Researcher: The target is an NYN domain-containing protein: MKVAILVDGGYYKKKAMKAFGNISAKDRAMELYSYCNRHLKETLFQKEVHHDLYRIFYYDCPPIDKQVFHPVLGTVVDFSRSDTKSWTNDFFKELSRKRKIALRLGELSENTVHYNLKYDSTKKLVNGSKSVEDLTTTDFELNLEQKGVDMRIGLDIAQLAFKKQVEKIILIAGDSDFVPAAKLARREGIDFILDPLGAHIKDNLSLHIDGLRTCDSAFKTLSN

The starting design is a 64-residue minibinder: GFFSFFSSDDLALFFFLLERYSDDSEIASYVIVAFFLGDYDLLQQLKNGEISRDEFKQRVDDQL

This is the structural model for those sequences.
């Protein structure tokens, strides 16, 4: 079966950081590529199947390239010269060298970039188990608003279905906003698989996909 | 390439709606599906405010 694999890059990087830790850009790119290739081998109806890769579409945004105030540090963080920018550019470079990779880069909404309290830290402050004086940099996360990533995913799903270029789509994402595109693909006879990297999905979403599959137990352990 | 299969008026309507709803990934997904279903009249009704977002989503879902 000919297969397209669509990767929400922000979602993958976030889950992979939790599962495998902070690693080099080259190793993350190799990890992602190997993970995608594991999806090409599966057992269906008690038989082992090896699918043919049409393409891996990787969706992300360019690295942040501006200065952002950090409320705990009390200073500006300059991302234009950051290790994060360097790492991200190296990651895209290593990915683009992989056979059958297509990068789909959107835009960041840099006007809204700021540090937010993590949800768990907010809960601890509200319930009194943590005080304001106890806050550290680890209680905050950078808020990045991505433009066009979800739209590019949906458009590529619809294009693949319209042109009948593949028989199976594997979407590596946790987002439910693609339900109409998944329904369109399935109407056109395409087998639609979601890989939420071990995360729980809503019942409504599960009604409109042909399967769930996560290809590494490291992700499943973190979700439990 | 790919978009040469569509009229310039239909493409203009499509991309206008994608731009208008670029901050709402759910409705944008329905706009994409309506376009590939070929329901340009429904897209025009959404553009003109003749139907609500909820009505638009339901009418696309009825075709799927």
């Amino acid at each position: 079966m000919k297969v397209a694999i669509l990767v929400d890059g922000g979602y993958y990087k976030k889950k992979a950081m939790k599962a495998f830790g902070n690693i080099s850009a080259k190793d993350r790119a190799m990890e992602l590529y190997s993970y995608c290739n594991r999806h090409l081998k599966e057992t269906l109806f008690q038989k082992e199947v090896h699918h043919d890769l049409y393409r891996i579409f990787y969706y992300d945004c360019p690295p942040i390239d501006k200065q952002v105030f950090h409320p705990v540090l009390g200073t500006v963080v300059d991302f234009s010269r950051s290790d994060t920018k360097s790492w991200t550019n190296d990651f895209f470079k290593e990915l683009s060298r992989k056979r059958k990779i297509a990068l789909r880069l959107g835009e960041l909404s840099e006007n809204t970039v700021h540090y937010n309290l993590k949800y768990d830290s907010t809960k601890k402050l509200v319930n009194g188990s943590k005080s304001v004086e106890d806050l550290t940099t680890t209680d905050f996360e950078l808020n990045l608003e991505q433009k066009g990533v979800d739209m590019r995913i949906g458009l590529d799903i619809a294009q693949l279905a319209f042109k009948k270029q593949v028989e199976k789509i594997i979407l590596i994402a946790g987002d439910s906003d693609f339900v109409p595109a998944a329904k369109l693909a399935r109407r056109e006879g395409i087998d639609f698989i979601l890989d939420p990297l071990g995360a729980h999905i809503k019942d409504n979403l599960s009604l409109h996909i042909d399967g769930l599959r996560t290809c590494d137990s490291a992700f499943k352990t973190l979700s439990n | 390439g790919f978009f040469s299969f569509f009229s310039s008026d239909d493409l203009a309507l499509f991309f206008f709606l994608l731009e208008r709803y670029s901050d709402d990934s759910e409705i944008a997904s329905y706009v994409i599906v309506a376009f590939f279903l070929g329901d340009y009249d429904l897209l025009q009704q959404l553009k003109n405010g003749e139907i609500s977002r909820d009505e638009f989503k339901q009418r696309v879902d009825d075709q799927l």

How does it sit?

Modeller: Its second helix lays I32, V33 and F36 across a largely hydrophobic, helical patch that includes target M151, L155, P180 and L184. Phenylalanines in the binder's opening loop reach target L155 and F162, while binder S25 hydrogen-bonds to target D177. The structures and all effects on binding are computer predictions, not measurements.

Researcher: Binder Q63, in helix 4, only grazes target R187. What does Q63→E do?

Modeller: Predicted affinity is essentially unchanged. Glutamate could pair with arginine, but it too makes only glancing contact. The baseline stays.

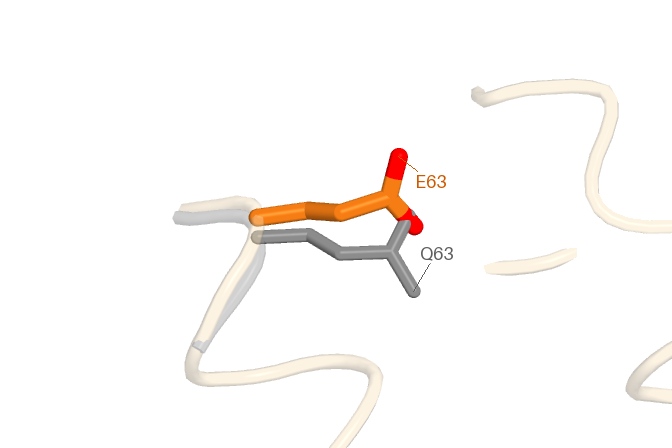
Q63→E, with no target residue near enough to draw; close-ups show old side chains in gray, new ones in orange and target residues in blue. Dashes in these pictures mark polar contacts in a single prediction; the discussion ignores those that don't recur across predictions.

Researcher: In the same helix, D61 forms a salt bridge with target K183. What about D61→R?

Modeller: That candidate ranks lower and has no reliable docked position. The likely cause is that an attractive charge pair becomes two positive charges.

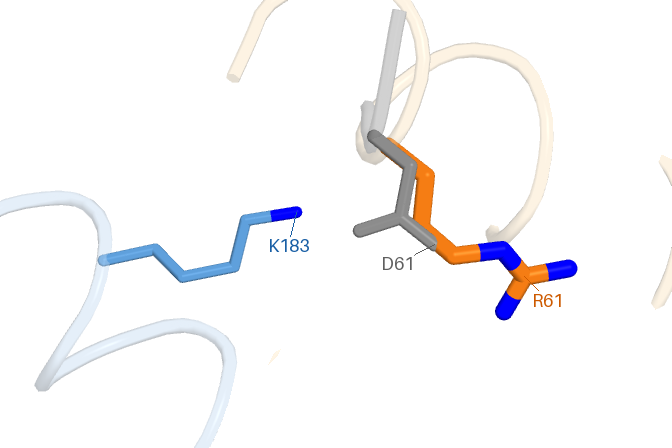
D61→R beside target K183.

Researcher: Next are F2→N and L64→Q together. F2 lies against target Q159, F162 and K163, and L64 against K183 and L184.

Modeller: Predicted affinity falls sharply, and the binder's placement becomes uncertain. Both ends of the chain trade a hydrophobic contact residue for a polar amide, which probably costs packing, though their shares can't be separated.

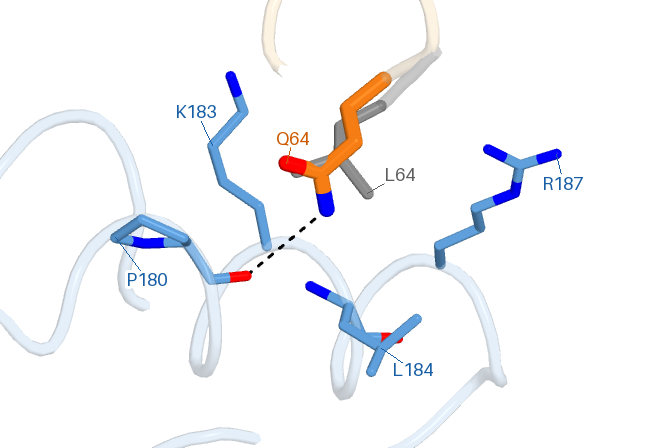
L64→Q with target P180, K183, L184 and R187.

Researcher: V33, in helix 2, rests on target P180 and L184. How does V33→I fare?

Modeller: It ranks far lower, with no convincing pose. Isoleucine adds just one carbon, so I infer that this spot has very little spare room.

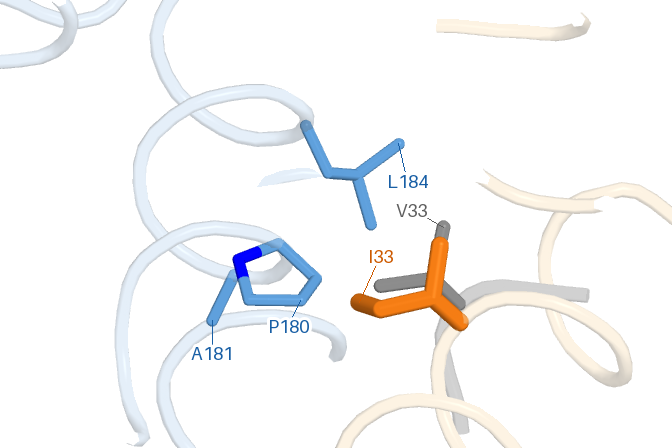
V33→I with target P180, A181 and L184.

Researcher: A turn away, Y30 also covers target P180. And Y30→D?

Modeller: The substitution is predicted to weaken binding greatly, leaving the complex poorly defined. Aromatic rings stack well on proline. Aspartate presumably loses that contact, and it may also be repelled by nearby target D177.

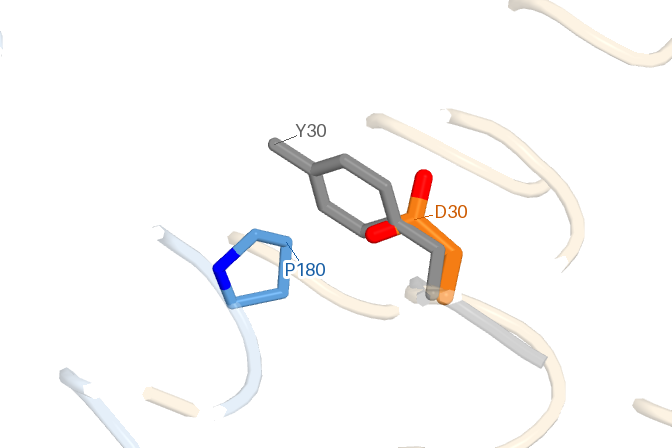
Y30→D beside target P180.

Researcher: Now E26→R with I32→F, both in helix 2. E26 brushes target D177, and I32 fits against M151, G154 and L155.

Modeller: This pair ranks far below the baseline, and no dependable arrangement emerges. A rigid ring may be too bulky where the helix approaches target G154, but the arginine could also contribute.

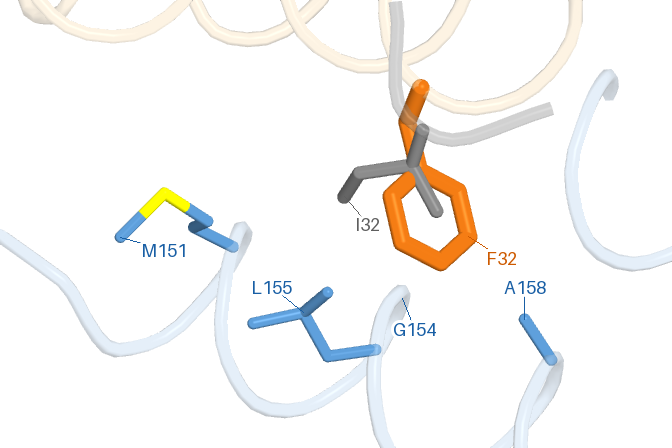
I32→F with target M151, G154, L155 and A158.

Researcher: S29, on that helix too, hydrogen-bonds to the backbone of target D177 and touches P180. What follows from S29→Q?

Modeller: The ranking holds about level. Glutamine bonds to the backbone of target D150 instead, apparently an even trade. The starting design remains the baseline.

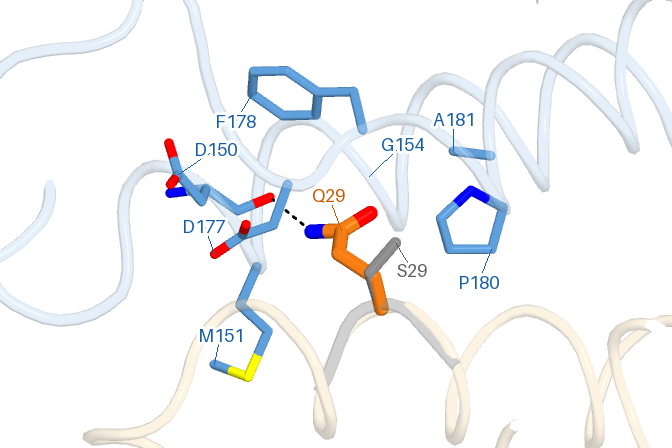
S29→Q among target residues including D150, D177 and P180.

Researcher: What about L18→P with E26→S? L18, in helix 1, contacts target M151, and E26 has that slight contact with D177.

Modeller: Predicted affinity falls, and the docking is uncertain. Proline lacks the backbone NH a helix needs and offers less reach toward M151. That makes it the likelier cause, although neither substitution is assessed alone.

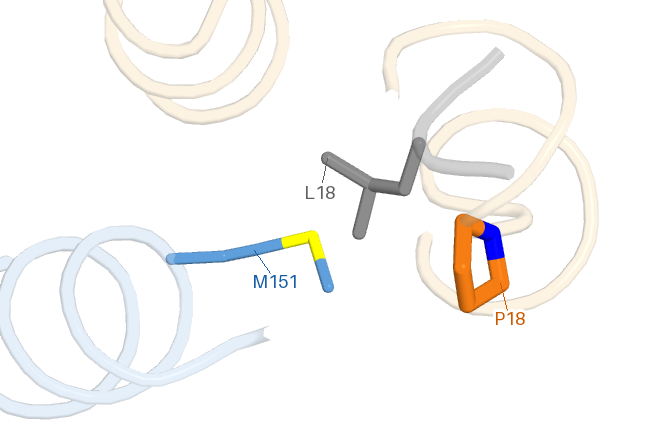
L18→P near target M151, with the variant laid onto the earlier design's pose.

Researcher: Take F5→E with E26→N. F5, in the opening loop, has no lasting target contact, and E26 sits at the edge of target D177.

Modeller: This candidate ranks higher and becomes the baseline. E5 just brushes target F162, and N26 still grazes D177, so the contacts explain little. Removing a negative charge near D177 may help, as may replacing an unused hydrophobic ring.

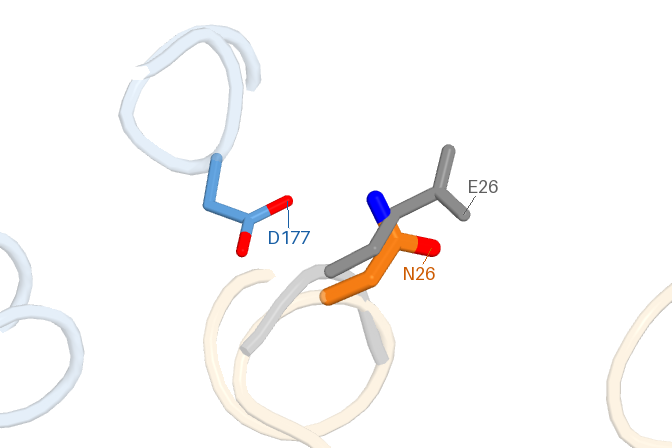
E26→N beside target D177.

Researcher: Back to Q63 and its marginal contact with target R187: what does Q63→L give?

Modeller: Hardly any shift in predicted affinity, so it isn't kept. Leucine also only skims R187, and elsewhere binder S29 loses its bond to the D177 backbone. With amide, acid and hydrocarbon ranking alike, the side chain at 63 seems to matter little.

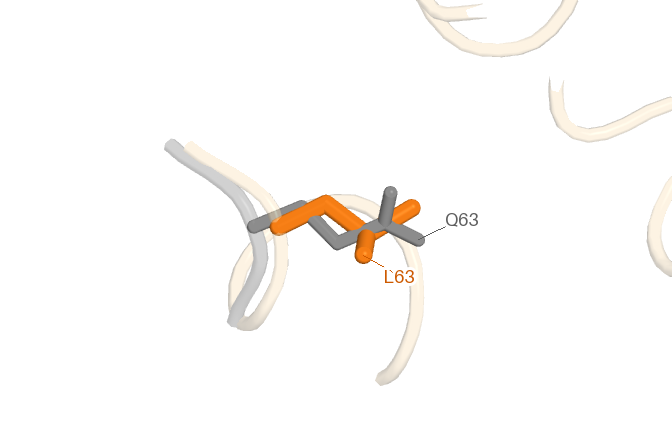
Q63→L, with no target residue close enough to draw.

Researcher: Consider N26→W with S29→W. N26 grazes target D177, while S29 bonds to its backbone and touches P180.

Modeller: Together they are predicted to weaken binding. W26 leans on D177, and W29 reaches target D150, I153, G154, I157, D177, F178 and A181. Binder I32 gains contact with M151 and L64 with P180, but the D61–K183 salt bridge goes, as do the contacts of F36 with Q159 and L64 with L184. The two big rings probably shift the binder, so touching more of the target locally need not improve the overall fit.

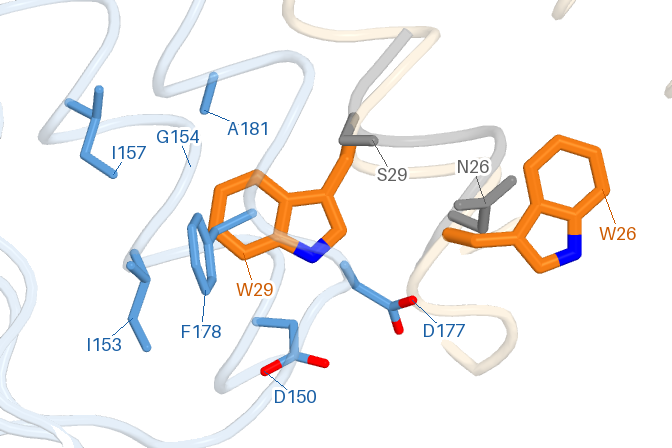
S29→W and N26→W with target residues including D150, I157, D177 and F178.

Researcher: A28, in helix 2, scarcely reaches target M151. How about A28→Q?

Modeller: Predicted affinity rises, and Q28 joins the baseline. It now rests against M151, probably because glutamine's methylene groups span a gap that alanine cannot.

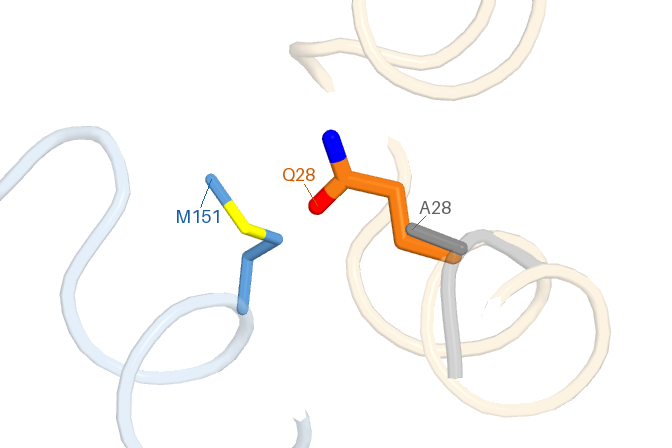
A28→Q beside target M151.

Researcher: And S29→I? The serine still has its bond to the target D177 backbone and its contact with P180.

Modeller: It ranks higher and is carried forward. Isoleucine gives up the hydrogen bond and nestles against target D177 and F178. Moderate hydrophobic bulk seems to be worth more here than the bonds made by serine or glutamine, while tryptophan may be too much.

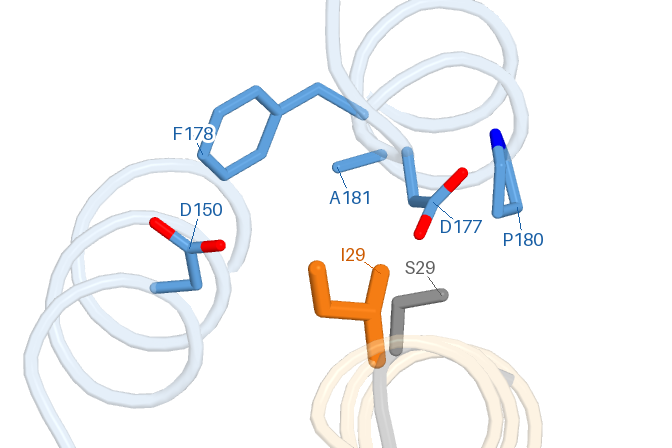
S29→I with target D150, D177, F178, P180 and A181.

Researcher: Next, G1→S with F2→V. G1 makes no steady contact, and in this baseline F2 touches target Q159 and K163.

Modeller: The pair is predicted to strengthen binding, making it the new baseline. S1 stays clear of the target, V2 contacts Q159, F162 and K163, and binder D23 gains a salt bridge with target K147. A smaller hydrophobic residue may seat the loop better, though valine's effect isn't isolated.

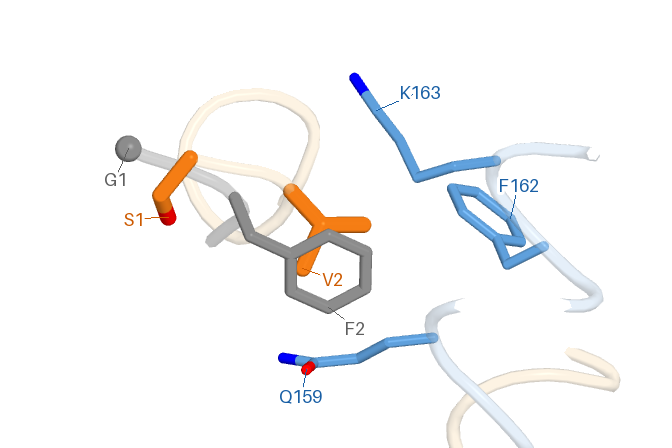
F2→V and G1→S with target Q159, F162 and K163.

Researcher: D9, in helix 1, has no regular contact with the target. What does D9→E change?

Modeller: The candidate ranks about the same, and the baseline stands. E9 keeps the charge and likewise stays off the target. The D23–K147 salt bridge disappears with little effect on ranking, suggesting it is not essential.

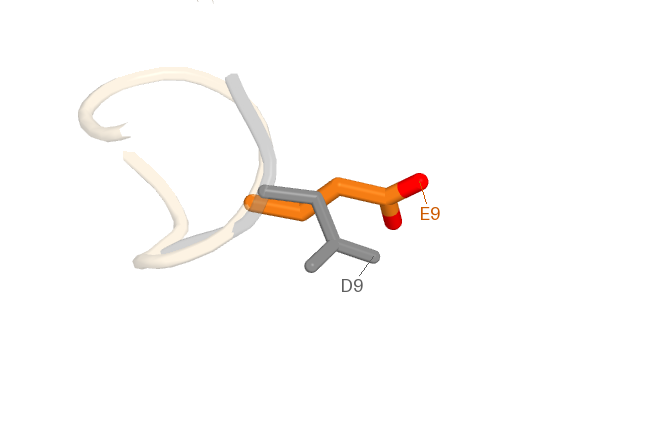
D9→E, with no target residue within drawing range.

Researcher: Which design is best overall?

Modeller: The one carrying G1→S, F2→V, F5→E, E26→N, A28→Q and S29→I: SVFSEFSSDDLALFFFLLERYSDDSNIQIYVIVAFFLGDYDLLQQLKNGEISRDEFKQRVDDQL

It ranks far above the start, with a confidently predicted interface. In this model, binder E5 forms a salt bridge with target K163, and N26 sits against target D177.

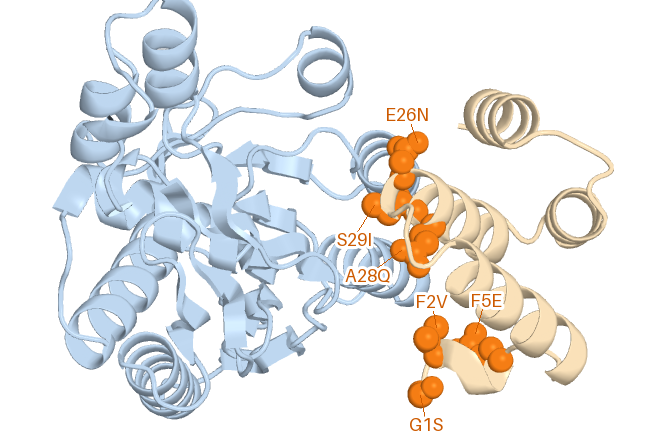
The final complex, with the target pale blue, the binder pale orange and side chains that differ from the start as orange spheres.

Researcher: So what does this target want from a binder?

Modeller: The predictions favor a closely fitted, mostly hydrophobic face on binder helix 2. That means isoleucine at 29 against target F178, tyrosine at 30 on P180, and valine at 33 on P180 and L184. Binder I32 and F36 cover the target helix running from M151 to F162, and glutamine at 28 adds reach to M151.

Around that core, the favored design keeps hydrophobic residues at binder positions 2, 3, 6, 18 and 64, with neutral asparagine at 26 and an acid at 5, although the evidence there comes from paired substitutions or contacts alone. Positions 9 and 63 tolerate the changes tried.

The predictions argue against extra bulk at 33, aspartate at 30 and a positive charge at 61. Less certainly, they disfavor phenylalanine at 32, paired tryptophans at 26 and 29, proline at 18, and polar replacements at both 2 and 64.